# Editing a nanobody against a cytotoxin

Our target is a cytotoxin from unclassified Candidatus Omnitrophota.

Target sequence: MKNKKVVLSKTYEKAFARLPKEIREAAYEKIAFFLKDPSHPSLRVKKIKGTSYVWEMSVTMNYRITLQIGEDEVILRTTGTHDILRTR

Starting nanobody, numbered sequentially along the chain: QVQLQESGGGLVQAGGSLRLSCAKSGRTIRIASMGWFRQAPGKEREFVAAIWSFADRTNYADSVKGRFTILRDKGMNTAYLQMNSLEPEDTAVYYCAASRYLSLDLSDMEFWGQGTQVTVSS

In silico complex, binder last:
């Protein structure tokens, strides 16, 4: 995962804007940390069962970011409460 | 096909202020980060400030924290650098940069302006 570029999707931008203010700040910190050290256990980066390419990362206990991890890029797909894992 | 154009540079006395602007034009491409870098004569280009497209989150070089503020419009078509309490050490060519990637790193910037000169006299 080192040296992969991180891009945004339109879905992520819209979802991020709907987050509560304090969750937006937490998401920022997690993304910044992910850019520096994507394998750190505290990020809780995990593949979502039933997909070959979609991952989740913890923002807080109840909030998540979903990721698509490709060969050269990581796409931030969406964010929200853990319910987003059902639609990814 | 994405073009960046800086403006607002010039000569200012120490302690003064300037506001730089950077306008993005050309092909519509989703920009995730915009930022400012600077290069003084005989030195390497260095990071000054950056902002991500979808939030208020900013990052600053230690040498400018508290004095400079980066701002953007909602669509990420314009970024600004408000420079207060300018010092002679701030004298440099200031470059606007942008990327499709979330980054604060010089090496990840994909699009660059031509630069605008800022000169701070004592």
């Amino acid at each position: 995962m080192k040296n992969k570029k991180v891009v945004l999707s339109k879905t992520y931008e819209k979802a991020f804007a709907r987050l509560p203010k304090e969750i937006r700040e937490a998401a920022y910190e997690k993304i910044a940390f992910f850019l520096k050290d994507p394998s750190h256990p505290s990020l809780r980066v995990k593949k979502i069962k039933g997909t070959s390419y979609v991952w989740e990362m913890s923002v807080t206990m109840n909030y998540r970011i979903t990721l698509q991890i490709g060969e050269d890029e990581v796409i931030l797909r969406t964010t929200g409460t853990h319910d987003i894992l059902r639609t990814r | 096909q994405v073009q960046l154009q800086e403006s607002g540079g010039g000569l200012v006395q120490a302690g003064g202020s300037l506001r730089l602007s950077c306008a993005k034009s050309g092909r519509t491409i989703r920009i995730a980060s915009m930022g400012w870098f600077r290069q003084a004569p005989g030195k390497e280009r260095e990071f000054v400030a950056a902002i991500w497209s979808f939030a208020d989150r900013t990052n600053y070089a230690d040498s400018v924290k508290g004095r400079f503020t980066i701002l953007r419009d909602k669509g990420m078509n314009t970024a600004y650098l408000q420079m207060n309490s300018l010092e002679p050490e701030d004298t440099a060519v200031y470059y606007c940069a942008a990327s499709r990637y979330l980054s604060l790193d010089l090496s990840d910037m994909e699009f660059w302006g031509q630069g605008t000169q800022v000169t701070v006299s004592s």

Every structure and binding outcome here comes from prediction, and none has been measured.

## Candidate 1: A55H + L102P

We begin with the binder's Ala55, which rests against target Phe16 and Tyr28 and hydrogen-bonds to Tyr28 through its backbone. Binder Leu102 touches target Val6 and Leu8, pairing backbone to backbone with Val6.

The predicted effect of A55H + L102P on binding is strongly detrimental. No reliable bound arrangement emerges. Proline cannot donate a backbone hydrogen bond, and histidine may be too bulky, so either could be responsible.

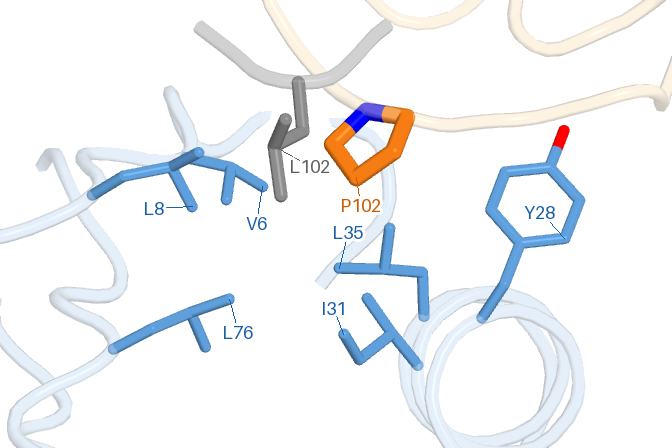
L102P near target Val6, Leu8 and Tyr28, with the old side chain gray, the new one orange and target residues blue. These views use one predicted model apiece and draw its polar contacts as dashes; the description keeps to bonds found in a majority of the models.

## Candidate 2: D56E + Y101V

The binder is altered by D56E + Y101V. Its Asp56 grazes target Tyr28, while its Tyr101 lies against target Lys5 and Val7.

Its modelled grip loosens greatly, and its placement becomes uncertain. Valine may lack the ring's reach, although we cannot exclude a cost from the longer glutamate.

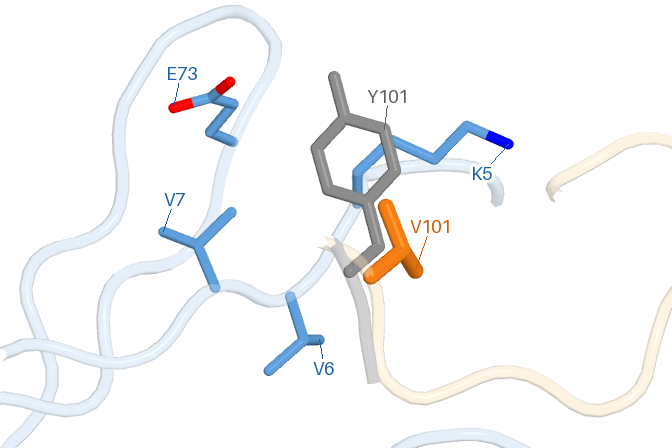
Y101V, overlaid on the earlier pose, beside target Lys5 and Val7.

## Candidate 3: L102N

Now we edit only the binder's Leu102, the CDR3 residue against target Val6 and Leu8.

The L102N variant is predicted to bind far worse, with no trustworthy contacts to inspect. Asparagine can still make backbone hydrogen bonds, which suggests that the hydrophobic side chain itself matters beside this strand.

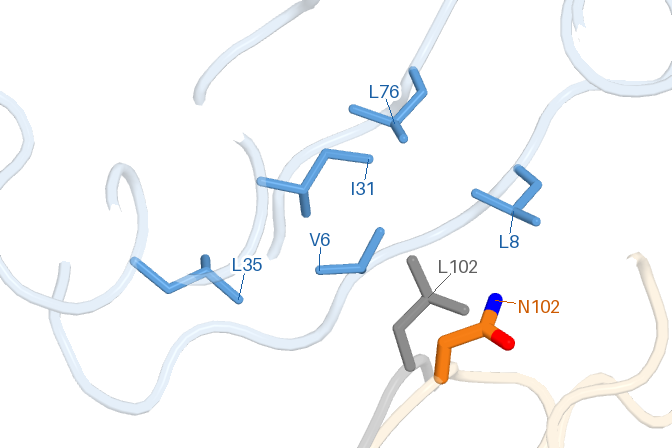
L102N with target Val6, Leu8, Ile31 and Leu35.

## Candidate 4: W52V + R57N

In CDR2, binder Trp52 covers target Tyr28, Ile31, Ala32 and Leu35. Binder Arg57 leans on Tyr28 and forms a salt bridge with target Glu29.

The computed effect of W52V + R57N is very unfavorable, so we still hold the starting design. The complex is poorly defined, perhaps from losing the aromatic surface, the charge pair or both.

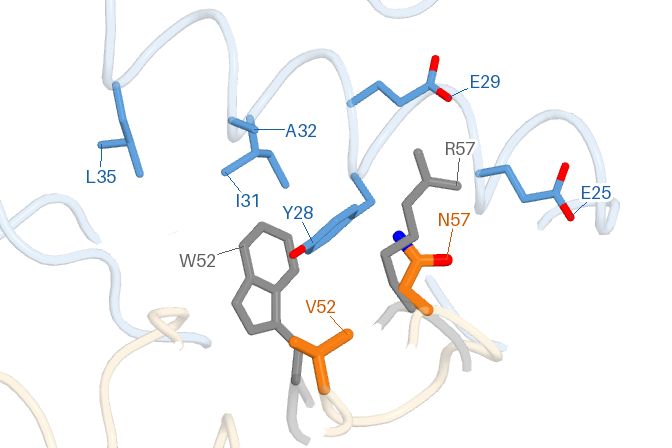
W52V + R57N facing target Tyr28, Glu29, Ile31 and Leu35.

## Candidate 5: W52F + R57P

The same binder residues, Trp52 and Arg57, both against target Tyr28, now become phenylalanine and proline.

The predicted grip tightens, and we carry both edits forward as the best design so far. Phe52 touches target Tyr28 and Leu35, and Pro57 touches Tyr28. Elsewhere, binder Phe54 reaches target Ile31, and binder Arg30 no longer sits close to the like charge of target Lys10.

So the Glu29 salt bridge is dispensable here. Keeping a ring at 52, or stiffening the loop with proline, may distinguish this pair from the previous one.

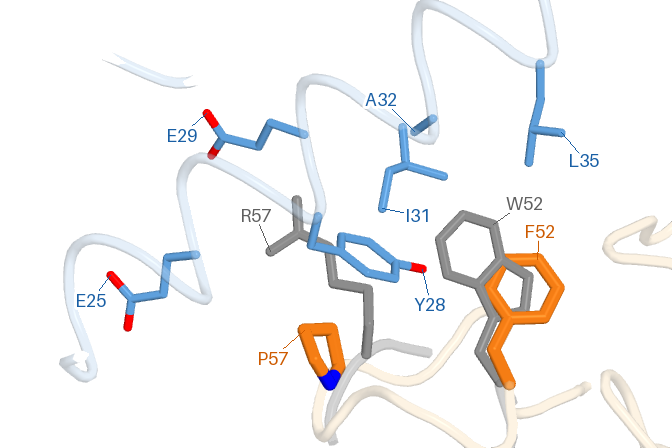
W52F + R57P beside target Tyr28, Glu29 and Leu35.

## Candidate 6: R100P + Y101M

Binder Arg100 only brushes target Val6, Val7 and Glu73, while its neighbor Tyr101 rests on target Lys5 and Val7.

The R100P + Y101M variant is expected to bind much worse. It finds no convincing position on the target. Proline could distort the loop, and flexible methionine may be a poor substitute for a flat ring.

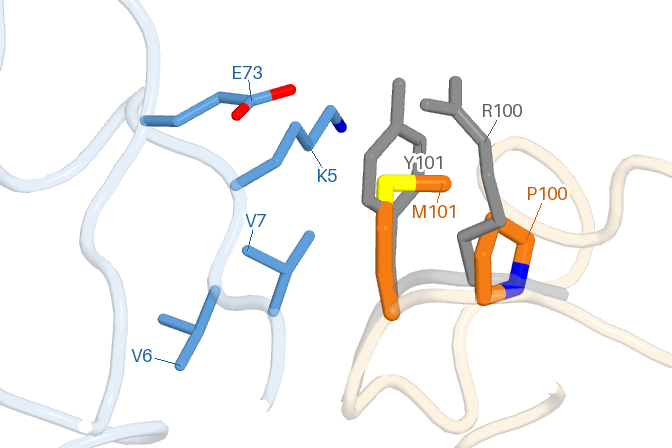
R100P + Y101M, overlaid on the earlier pose, near target Lys5, Val7 and Glu73.

## Candidate 7: A55I + N59L

Both of these binder positions meet target Tyr28, Ala55 by packing and Asn59 through a hydrogen bond.

The effect of A55I + N59L on predicted binding is severely detrimental, leaving the new contacts unresolved. Branched isoleucine may crowd a small space, and leucine's side chain cannot replace the hydrogen bond.

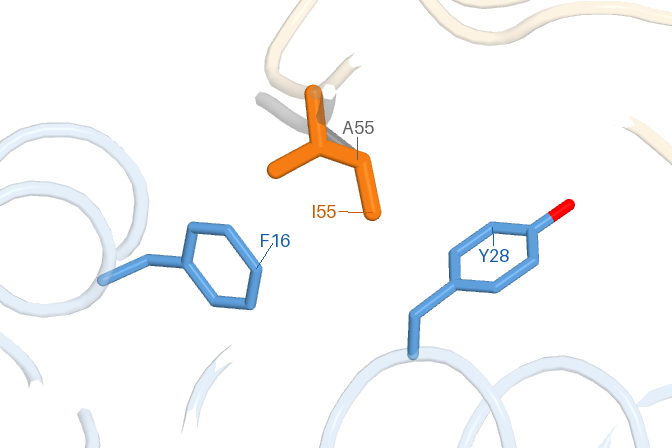
A55I next to target Phe16 and Tyr28.

## Candidate 8: Y101V

Here the binder is altered by Y101V alone, removing the ring that lies on target Lys5 and Val7.

Its computed grip loosens sharply, and no dependable complex appears. We saw this edit paired in candidate 2, and now we know it can do harm by itself. Valine is hydrophobic but probably too short to cover both residues.

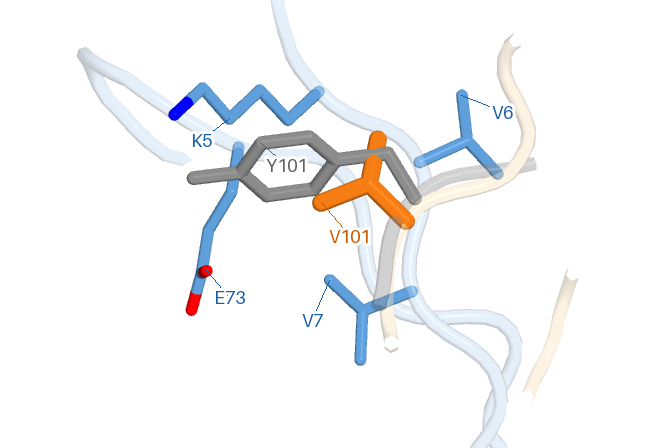
Y101V alongside target Lys5, Val6 and Val7.

## Candidate 9: D56Q + N59W

Binder Asp56 is at the edge of contact with target Arg24, and binder Asn59 hydrogen-bonds to target Tyr28.

The D56Q + N59W variant binds far worse in the prediction, with no clear placement. Removing a negative charge near arginine might hurt, as might the bulk of tryptophan, and we cannot separate the two.

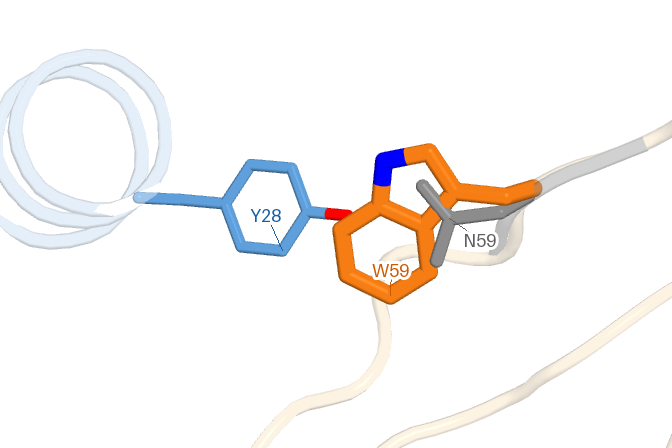
N59W, overlaid on the earlier pose, by target Tyr28.

## Candidate 10: F54W + R100N

Consider binder Phe54, nestled among target Leu8, Tyr12, Phe16, Tyr28 and Ile31. Binder Arg100 merely skims target Val6, Val7 and Glu73.

The modelled effect of F54W + R100N is a large loss of binding. We get no credible bound structure. Tryptophan may overfill the hydrophobic pocket, though asparagine could share the blame.

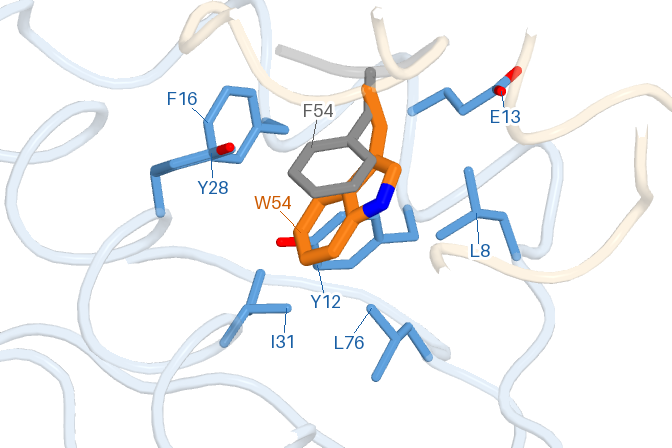
F54W, overlaid on the earlier pose, among target Leu8, Tyr12, Phe16 and Tyr28.

## Candidate 11: F54L

With F54L, the binder trades the ring in that same largely aromatic pocket for a smaller, branched side chain.

Its predicted grip tightens, and F54L joins the best design so far. Leu54 contacts target Leu8, Tyr12, Glu13, Phe16 and Tyr28, and binder Arg100 gains a salt bridge to target Glu73. Meanwhile, binder Phe52 and Leu102 lose their packing on target Leu35, as Ala55 does on Tyr28.

Notice that a design can improve while shedding contacts. Leucine may fit more easily and let the loops settle differently.

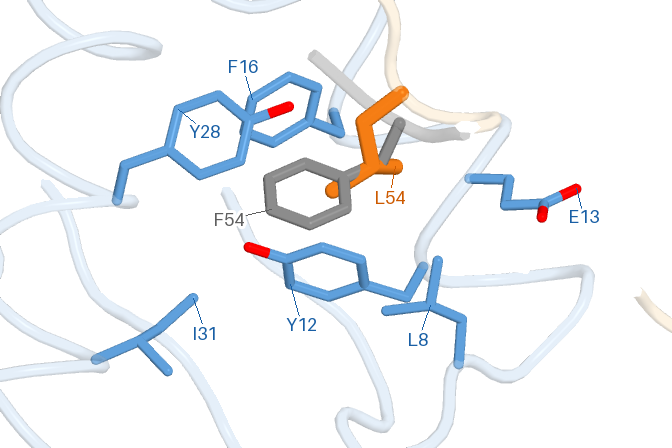
F54L surrounded by target Leu8, Tyr12, Glu13, Phe16 and Tyr28.

## Candidate 12: S33A + S103T

Next come two binder serines, Ser33 in CDR1 and Ser103 in CDR3, neither in lasting contact with the target.

The S33A + S103T variant is predicted to bind about equally, so we keep neither edit. Binder Ala55 picks up target Phe16, but the new side chains stay unengaged, which probably explains the tolerance.

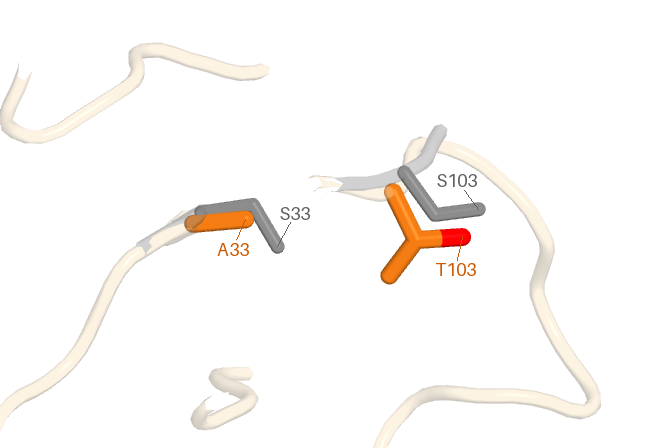
S33A + S103T, with no target residue near enough to draw.

## Candidate 13: R30W + A32F

In CDR1, binder Arg30 runs along target Leu8, Ser9 and Lys10 and forms a salt bridge with Glu13. Binder Ala32 touches Leu8.

The expected effect of R30W + A32F on binding is strongly detrimental, and the binding geometry is left uncertain. The charge is gone, and two large rings may not fit against the target here.

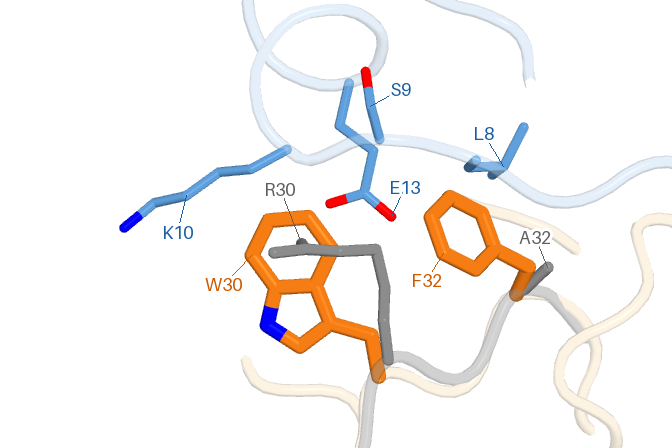
R30W + A32F, overlaid on the earlier pose, near target Leu8, Ser9, Lys10 and Glu13.

## Candidate 14: R30W

Now the binder receives only R30W, replacing the arginine paired with target Glu13.

Its modelled grip is greatly loosened, again without a settled arrangement. The loss therefore does not require A32F. The likeliest reading is that the salt bridge matters, although tryptophan's shape could also interfere.

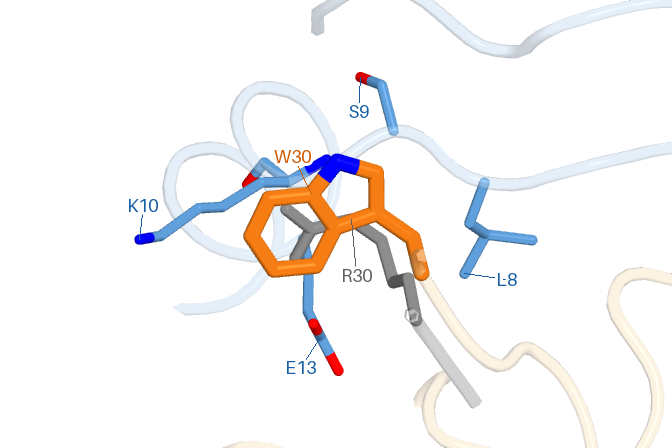
R30W beside target Leu8, Ser9, Lys10 and Glu13.

## Candidate 15: D56G + S103T

In the best design so far, binder Asp56 forms a salt bridge with target Arg24, while binder Ser103 has no regular partner.

The D56G + S103T variant is computed to bind about as well, and is not adopted. Gly56 just grazes target Tyr28, and Thr103 stays unengaged. This salt bridge seems to contribute little, unless glycine's flexibility offsets its loss.

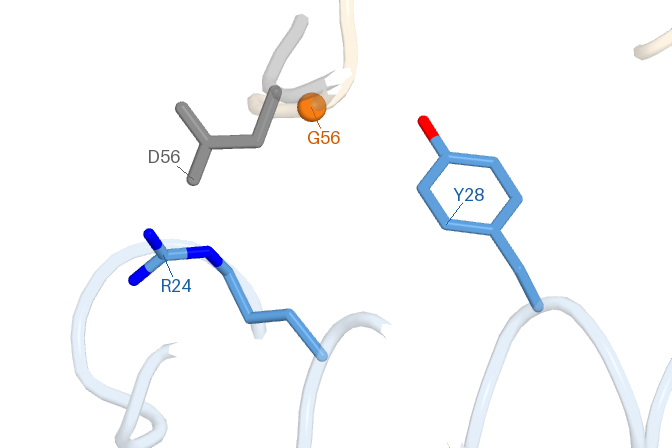
D56G near target Arg24 and Tyr28.

## Candidate 16: L104S

Binder Leu104, which makes no persistent contact with the target, becomes a small polar serine.

The predicted effect of L104S is neutral, so leucine stays. Ser104 likewise finds no partner, suggesting a permissive position. Binder Phe52 loses its packing on target Tyr28, and the contacts do not explain why that has no apparent cost.

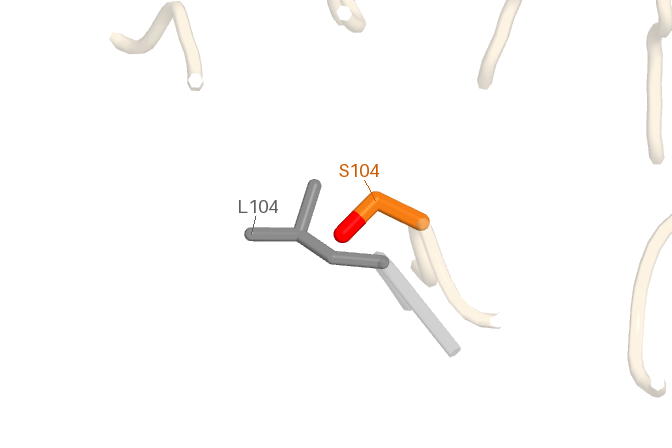
L104S, with no target residue within drawing range.

## Candidate 17: A55G + Y101S

The binder is altered by A55G + Y101S, trimming Ala55, which lightly touches target Tyr28, and Tyr101, which covers target Lys5 and Val7.

Its predicted grip is far looser, but this time we can inspect the contacts. Gly55 makes a backbone hydrogen bond to Tyr28, and binder Arg30 gains packing on target Glu13. Ser101 keeps Lys5 but loses Val7. Binder Arg100 loses its salt bridge to target Glu73, and binder Asp108 its packing on Lys5.

Given Y101V, the missing ring is our leading suspect, though glycine may contribute.

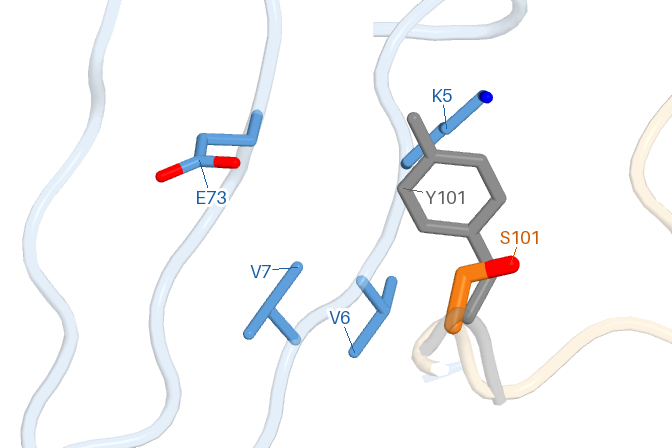
Y101S by target Lys5, Val7 and Glu73.

## Candidate 18: S99T + L106E

Binder Ser99 and Leu106 both sit in CDR3 without consistently touching the target.

The S99T + L106E variant is predicted to bind better, and both edits enter the best design so far. Neither new residue makes a stable contact, so the interface offers no explanation. A change in the loop's preferred shape is possible, but we cannot credit either edit alone.

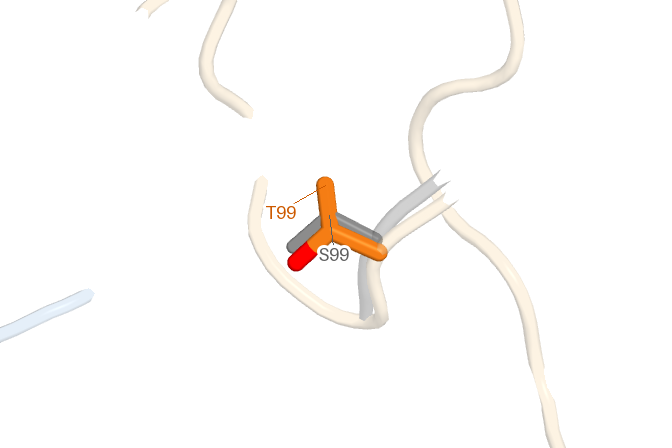
S99T, with no target residue close enough to show.

## Candidate 19: R100Y + Y101N

Binder Arg100 pairs with target Glu73, and binder Tyr101 still lies across target Lys5 and Val7.

The computed effect of R100Y + Y101N is highly detrimental, so we leave both behind. No reliable complex emerges. A ring at 100 apparently cannot make up for losing both the charge there and the ring at 101.

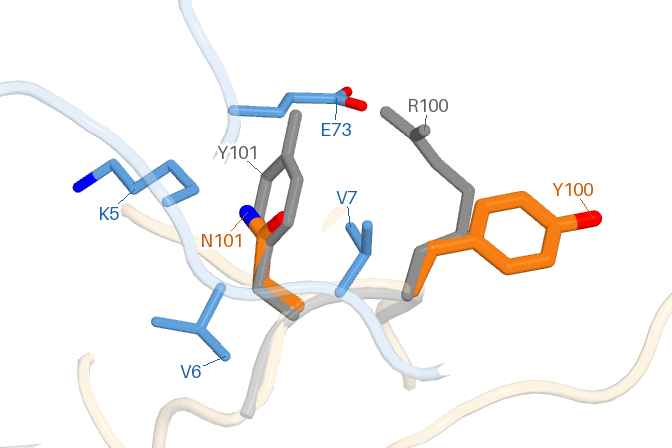
R100Y + Y101N, overlaid on the earlier pose, near target Lys5, Val7 and Glu73.

## What this target wants

The overall best design carries W52F + F54L + R57P + S99T + L106E. It is predicted to bind far better than the start, with a confidently modelled interface.

Its sequence: QVQLQESGGGLVQAGGSLRLSCAKSGRTIRIASMGWFRQAPGKEREFVAAIFSLADPTNYADSVKGRFTILRDKGMNTAYLQMNSLEPEDTAVYYCAATRYLSLDESDMEFWGQGTQVTVSS

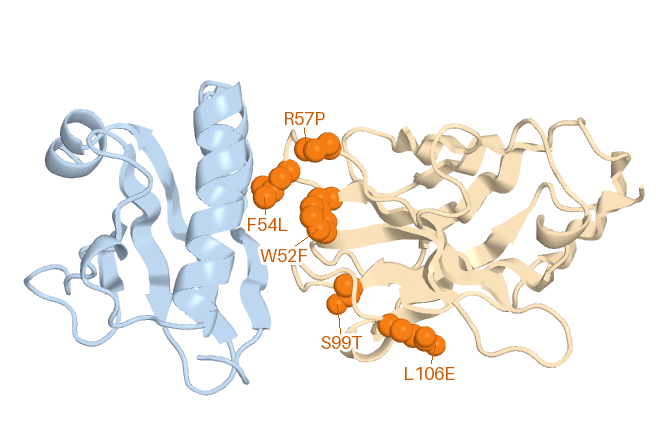
The whole final complex, target pale blue and binder pale orange, with side chains that differ from the start as orange spheres.

Along the target strand from Lys5 to Ser9, the predictions favor tyrosine at binder position 101, covering Lys5 and Val7, and a hydrophobic leucine at 102, its backbone paired with Val6. They also favor binder Arg30 opposite target Glu13, which binder Ser53 hydrogen-bonds as well.

Between target Leu8 and the helices, they prefer leucine to phenylalanine at binder position 54, with Phe52 against target Tyr28 and Pro57 favored as a pair. Small alanines remain at 32 and 55, although larger residues were tried there only alongside other edits.

Binder Arg100 and Asp108 form salt bridges to target Glu73 and Lys5, respectively, but their separate value is untested. The bridges to target Arg24 and Glu29 appear expendable.

Above all, the predictions argue against shrinking the binder's Tyr101, making Leu102 polar or exchanging Arg30 for a bulky neutral ring, and more tentatively against adding bulk at 54, 55 and 59.